The target is a bacterial PAS domain-containing protein.

Target sequence: MAYELEELKTAWLGLKAHVDQLAAEHQQYLEFFENAGAAYVVTAADGRIVEANGAAVDVLQRRKRYLRGKPLVVLIALERRAEFRNRLTSIAAGESAERSWRTVLAAGDERVGVEITARIIGEPGGGICWRLAALQ

Starting binder: MSIPSRLKRLLQRAFRRLRRAAAFDYRNAPDPDEDYEDYDDDSMSYREYAFRKALSPIQRLFDFTERVIERDEQ

Folding the sequences together gives this model.
């Protein structure tokens, strides 16, 4: 009992410090991501949108609520979707750590030429970070 | 198993789930029973929502653990 309670106190204090650190780091990430100057979208490995920052909302002309859960490919112009699917499959399988290419977004009723850069977040099978740079 | 030992295991397990939510790694994603499809806050990302959802159980365990420790000190 005494040793078990002391072990609990030690674990409890250590975990409180780790939780505080994780929360601070997580908040720091959210702020940097949201206010980054470049347009970023994060998807699952299957291309489903999980996050989009403020600049991405501007480029895509879509509210974050609309984007959540949507396949990123539906925001690609119809004639470019086959190429996008091929690149998504390659990136998600870890065959390409980072790729950049030009494509066309269907942003509302507008068509926007962009350079897409895609990078796996962490290990293969994790999320993918997409940078969308408008060509102007 | 004693209450202190059970709480220690629960705290450690809950913390591992929080770390997975913070990493947002689908291979280490939280329990599949979690359903993010009902989330409806335009100002908050899925990652932020997942982290907050994983954090709530830990905070409840901290509160309970504090009471166990304080009771023993009396």

Every structure and binding effect described here is a computer prediction, not a measurement.

What happens if the binder's Asp42 is swapped to Asn? This loop residue forms a salt bridge with the target's Arg63 and hydrogen bonds with Arg65 and Arg68. Computed binding stays level with the parent, the best design so far, which remains the starting binder. Asn42 holds no steady contact, while the binder's Tyr46 gains a hydrogen bond to the backbone of target Gly69. The salt bridge seems dispensable.

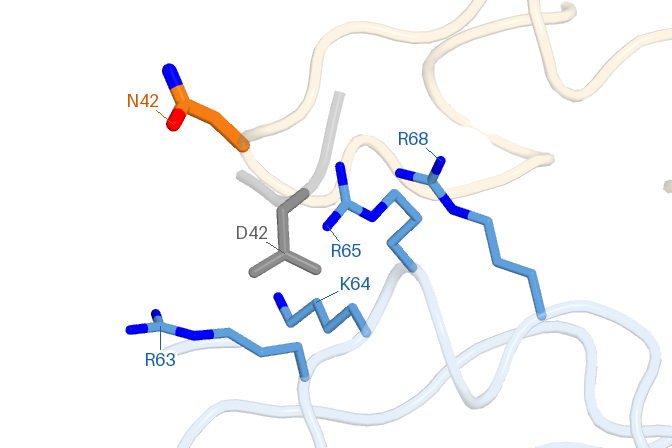
Asp42 to Asn near target Arg63, Lys64, Arg65 and Arg68, with the old side chain gray, the new one orange and the target's residues blue. Dashes in these pictures mark polar contacts in a single prediction; some don't hold up in repeat predictions, and the text doesn't count them.

What about Asp25 to Asn together with Leu55 to Tyr? Asp25, in the loop, has no steady partner, and Leu55, in the second helix, grazes the target's Val19. The design is expected to be a much weaker binder. Tyr55 rests against Val19, but loop contacts shift, and some with target Gly125 and Arg68 disappear. The larger ring may disturb the fit, though neither swap can be singled out.

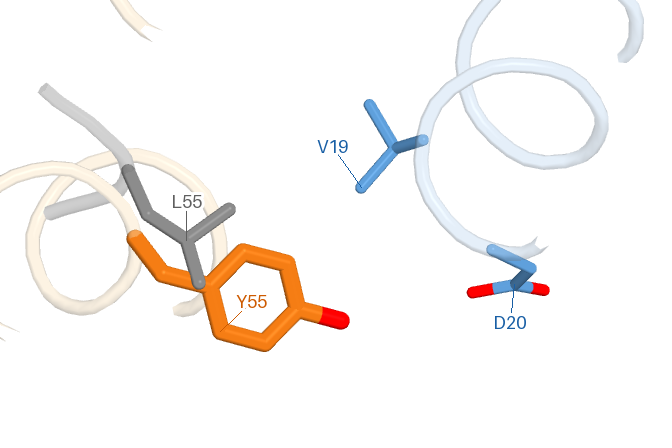
Leu55 to Tyr, with target Val19 and Asp20.

How does Tyr46 to Phe fare? Tyr46, early in the second helix, lies against the target's Val50 and Arg68. The swap is predicted to impair binding severely, and the binder can no longer be placed reliably. Only a hydroxyl has been removed, but it made no hydrogen bond to the target in the parent, so the contacts do not explain this.

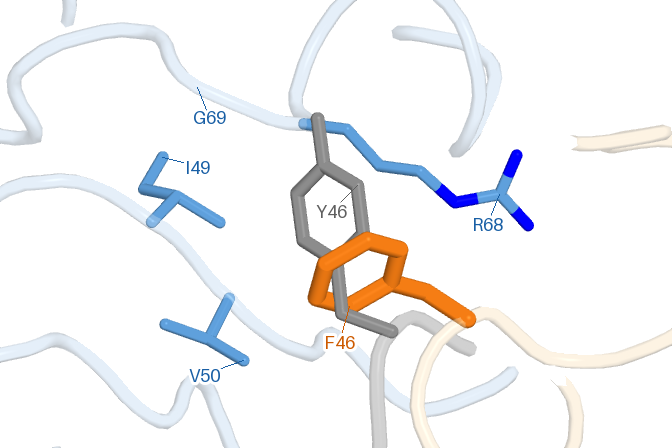
Tyr46 to Phe, laid onto the parent's pose, with target Ile49, Val50, Arg68 and Gly69.

What follows from pairing Leu11 to Val with Phe62 to His? Leu11, in the first helix, touches the target's Trp12, and Phe62, in the second, covers Trp12, Leu15, Lys16 and Val19. Computed binding goes down sharply, leaving no trustworthy model of the complex. A shorter side chain and a more polar ring could both weaken the cover over this hydrophobic patch, but their effects cannot be separated.

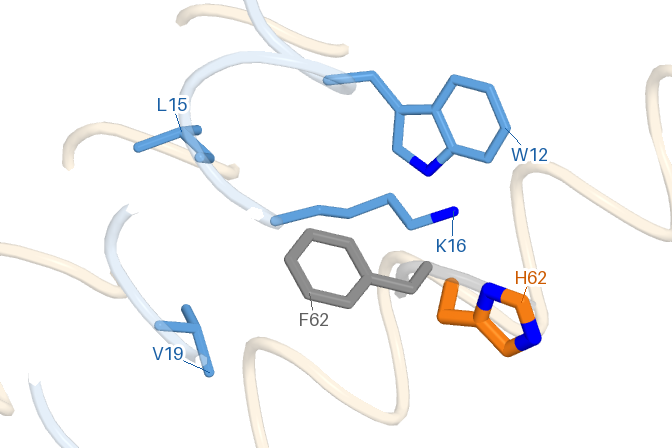
Phe62 to His, laid onto the parent's pose, with target Trp12, Leu15, Lys16 and Val19.

And if Tyr46, beside the target's Val50 and Arg68, is swapped to Met? Predicted binding is about the same, and the parent stays. Met46 keeps the Val50 contact but lets go of Arg68. Neither ring nor hydroxyl seems essential, then. Perhaps flexible Met adapts where rigid Phe cannot.

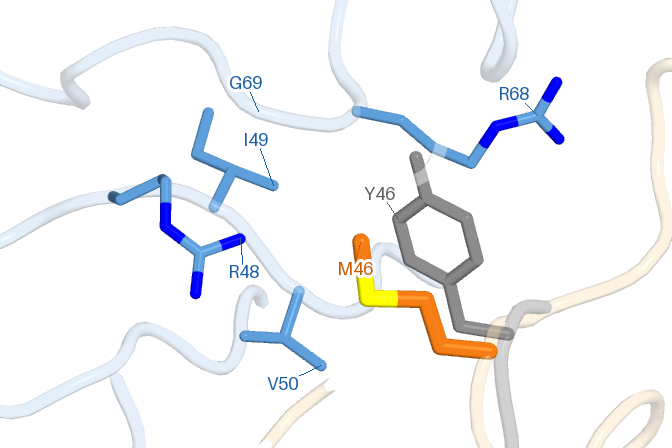
Tyr46 to Met, with target Arg48, Ile49, Val50, Arg68 and Gly69.

What does Asp72 to Leu do? Asp72, near the end of the second helix, sits against the target's Leu5. Computed binding goes up, and this design becomes the parent. Leu72 keeps that partner, and the binder's nearby Ile69 now reaches target Leu8, though the loop loses some hydrogen bonds. A hydrocarbon side chain probably suits Leu5 better than a carboxylate, which is costly to shield from water.

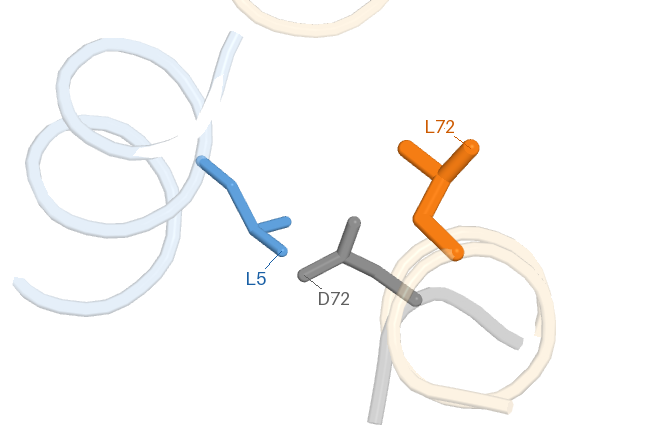
Asp72 to Leu, with target Leu5.

How do Ala29 to Lys and Arg47 to Glu work together? Ala29, in the loop, brushes the target's Arg48 and Val50. Arg47, in the second helix, leans on target Tyr29 and forms a salt bridge with Glu51. The pair is predicted to impair binding greatly, and no reliable placement emerges. Glu47 would put one negative charge beside another, a plausible cause, although Lys29 may contribute.

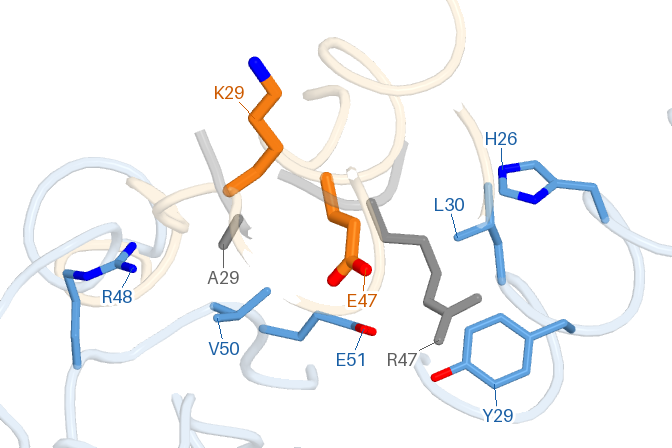
Arg47 to Glu and Ala29 to Lys, laid onto the parent's pose, with target His26, Tyr29, Leu30, Arg48, Val50 and Glu51.

What comes of Ser5 to Ala? In the parent, this first-helix residue only just reaches the target's Glu4. Computed binding is essentially unchanged, and the swap is not kept. Ala5 makes the same glancing contact, suggesting that the hydroxyl adds little.

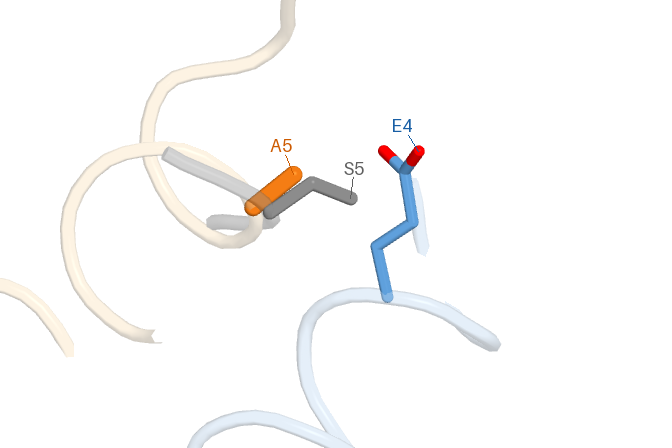
Ser5 to Ala, with target Glu4.

What is the effect of Phe51 to Leu? From the second helix, Phe51 spans the target's Leu22, Ala23 and His26. A far weaker binder is expected, with no dependable bound arrangement. Leu is still hydrophobic, so the broad, flat shape of the ring is probably what this stretch of target helix needs.

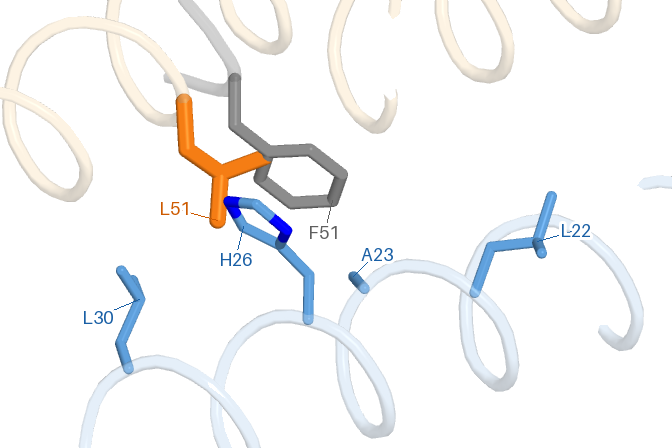
Phe51 to Leu, with target Leu22, Ala23, His26 and Leu30.

What about Ala29 to Arg combined with Tyr36 to Phe? Both are in the loop, where Ala29 skims the target's Arg48 and Val50 and Tyr36 has no lasting contact. The pair is predicted to improve binding, and both swaps join Leu72 in the new parent. Arg29 lightly touches target Asp46, and Phe36 settles against Arg68. Opposite charges may help at the first site, and a ring lying along an arginine at the second, but the credit cannot be divided.

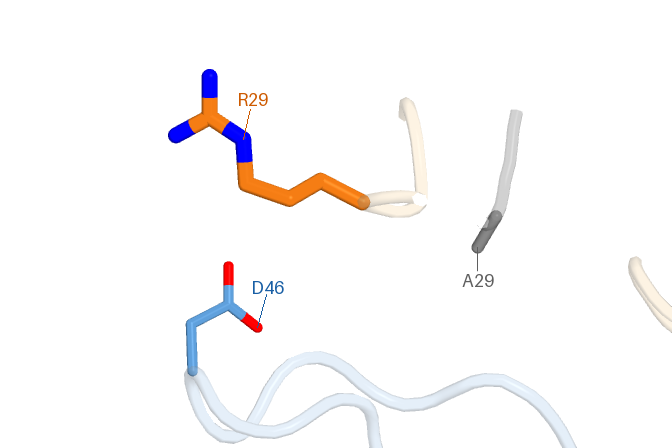
Ala29 to Arg, with target Asp46.

How does the binder respond to Tyr26 to Glu? In the parent, this loop residue nestles among the target's Val42, Val50, Ile121 and Gly127 and hydrogen bonds to Glu51. Computed binding goes down steeply. Glu26 instead meets target Ala44 and hydrogen bonds to the Ala45 backbone, while the binder's residues 44 to 46 lose contacts. A carboxylate probably suits neither the largely nonpolar site nor the acidic Glu51.

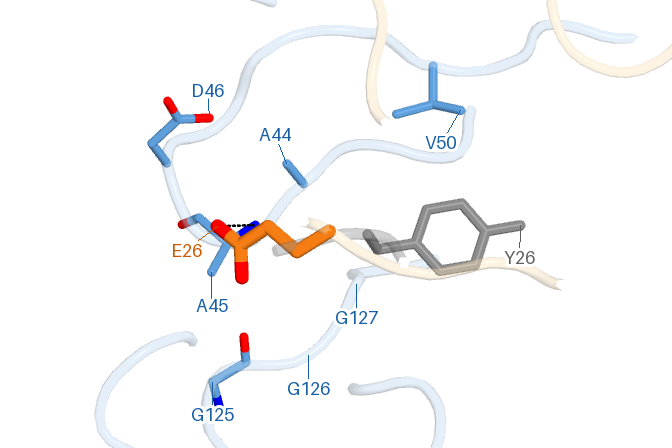
Tyr26 to Glu, with target Ala44, Ala45, Asp46, Val50 and Gly125 to Gly127.

What if Pro32, a loop residue resting on the target's Gly69, is swapped to Phe? The design is expected to be a weaker binder. Phe32 contacts target Arg68 instead. Proline's compact, rigid ring may hold the loop close to the glycine in a way that Phe cannot.

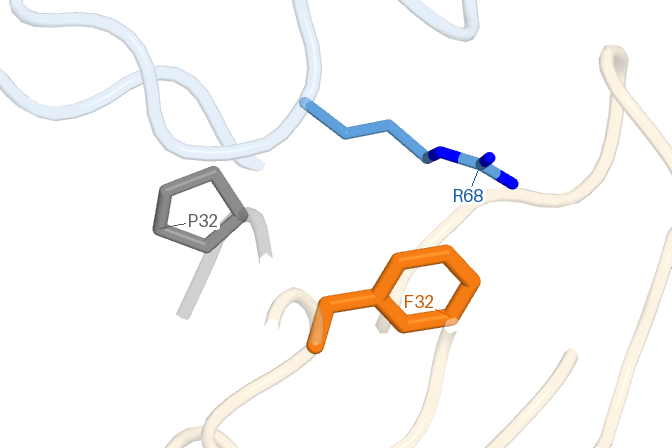
Pro32 to Phe, with target Arg68.

Where does Phe15 to Leu lead? This first-helix ring lies across the target's Leu15, His18 and Val19. Predicted binding goes down a long way. The new side chain keeps the first two partners but misses Val19, and the binder's Ala22 parts from target Leu22. Leu is probably too small to bridge the whole patch.

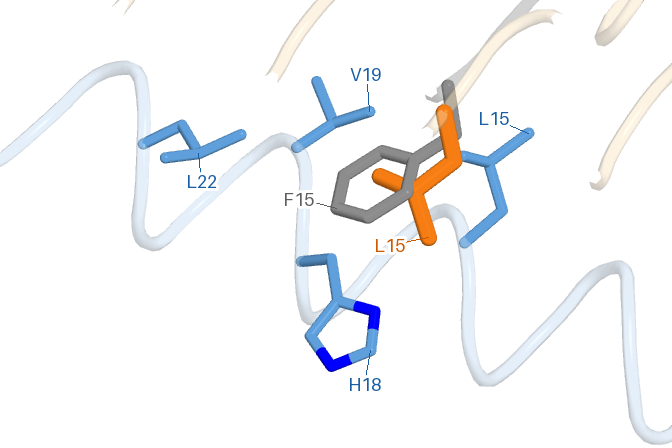
Phe15 to Leu, with target Leu15, His18, Val19 and Leu22.

What does Asp42 to Tyr bring? By now, Asp42 makes only faint contact with the target's Lys64 and Arg65. The swap is predicted to impair binding heavily. Tyr42 merely grazes target Arg68, and the binder's Tyr26 loses its hydrogen bond to Glu51. Since Asn was tolerated in an earlier parent, bulk that unsettles the loop is a likelier cause than lost charge.

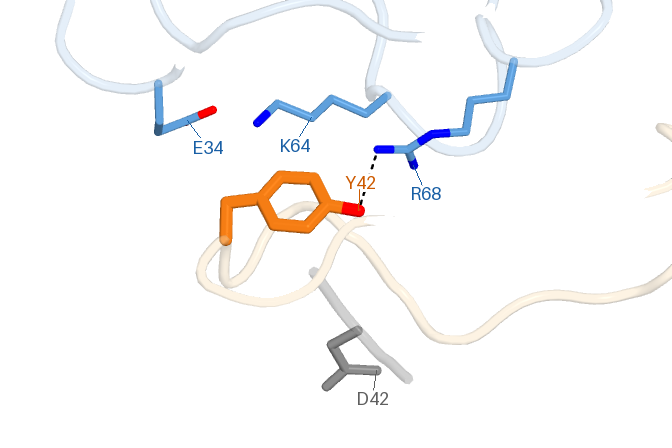
Asp42 to Tyr, with target Glu34, Lys64 and Arg68.

What happens with Phe62 to Leu alone? Phe62 covers the target's Trp12, Leu15, Lys16 and Val19, and its backbone hydrogen bonds to Trp12. Computed binding goes down markedly. Leu62 keeps all those partners, but the first helix rearranges its contacts, losing some with target Leu5, Ala11 and Val19. The contacts only partly explain this. A large nonpolar ring may be needed to seat both helices, which would also fit the earlier design with His.

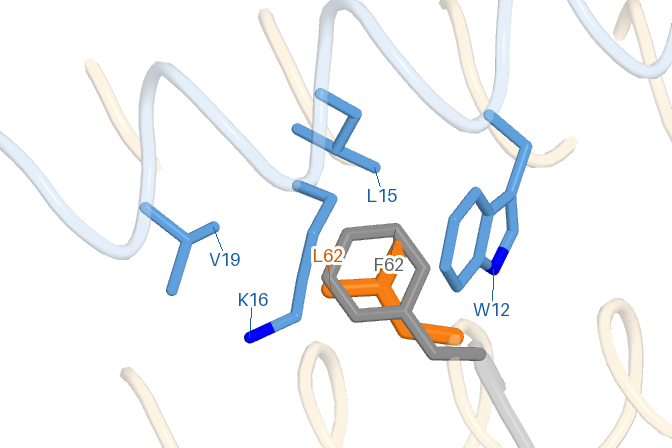
Phe62 to Leu, with target Trp12, Leu15, Lys16 and Val19.

How do Leu72 to Trp and Glu73 to Trp fare as a pair? Leu72 touches the target's Leu5, and Glu73 forms a salt bridge with Lys9. The result is expected to be a much weaker binder. Each Trp keeps the same neighbor, but the salt bridge is gone and the binder's Ile69 loses target Leu8. Crowding, the lost charge or both could be responsible.

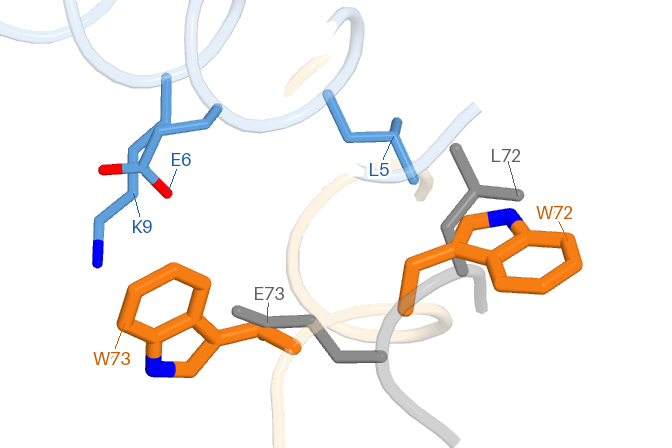
Leu72 to Trp and Glu73 to Trp, with target Leu5, Glu6 and Lys9.

What about Asp42 to Glu alongside Tyr46 to Leu? Asp42 brushes the target's Lys64 and Arg65, while Tyr46 lies against Val50, Arg68 and Gly69. Computed binding goes down substantially. Glu42 just reaches target Arg63 and Lys64, Leu46 has no steady partner, and the binder's Pro32, Phe36 and Ser45 lose contacts. Branched Leu may fail to fit where Met did, but Glu42 could share the blame.

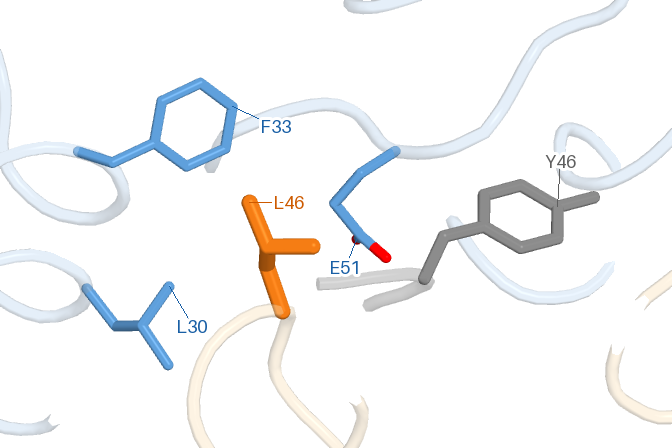
Tyr46 to Leu, with target Leu30, Phe33 and Glu51.

What does Phe15 to Tyr do, where the binder's ring spans target Leu15, His18 and Val19? Predicted binding holds steady, and the parent is retained. Tyr15 keeps all three partners. Set beside the Leu swap, this suggests that the ring matters and an added hydroxyl makes little difference.

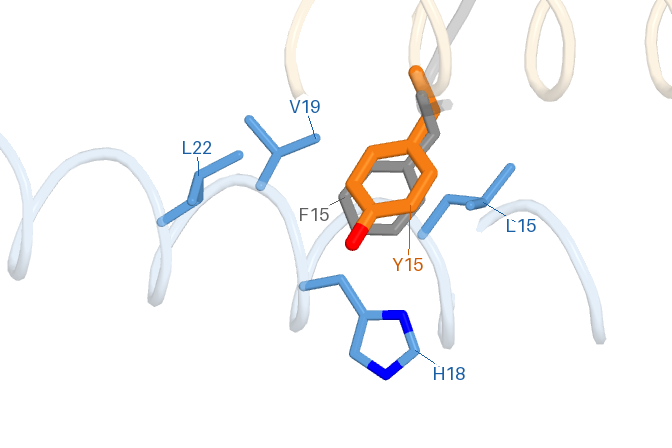
Phe15 to Tyr, with target Leu15, His18, Val19 and Leu22.

The best design overall carries Asp72 to Leu, Ala29 to Arg and Tyr36 to Phe. It is expected to be a much stronger binder than the starting one, and its interface is modelled with confidence.

Final binder: MSIPSRLKRLLQRAFRRLRRAAAFDYRNRPDPDEDFEDYDDDSMSYREYAFRKALSPIQRLFDFTERVIERLEQ

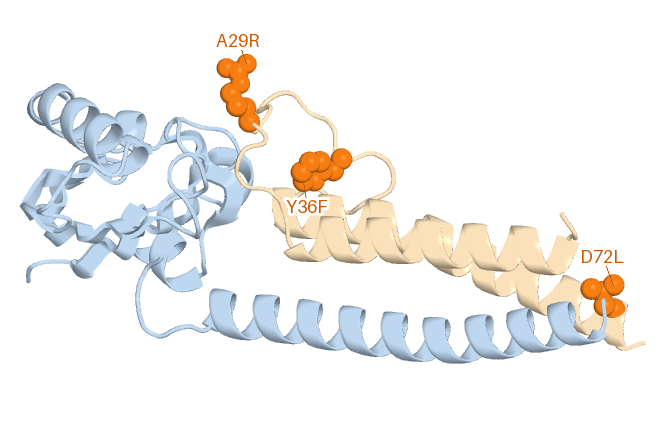
The final complex, with the target pale blue, the binder pale orange and the side chains that differ from the start as orange spheres.

The predictions favor a binder that lays hydrophobic side chains along the target helix from Leu5 to His26. Aromatic rings at binder positions 15, 51 and 62 appear to carry this surface: Phe at each, or Tyr at 15, with Leu a poor substitute at all three. Leu is preferred to Asp at 72, facing target Leu5.

Around the target's Val50, Glu51 and Arg68, the predictions favor Tyr at binder position 26, Pro at 32, and Tyr or Met at 46, along with the pairing of Arg29 and Phe36. Position 42 seems best kept small, as Asp or Asn. Arg47 near target Glu51 and Glu73 opposite target Lys9 look worth keeping, though each was changed only in a double swap. The models argue against acidic side chains near target Glu51, Phe at 46, large rings at 32 or 42, and paired tryptophans at the end of the second helix.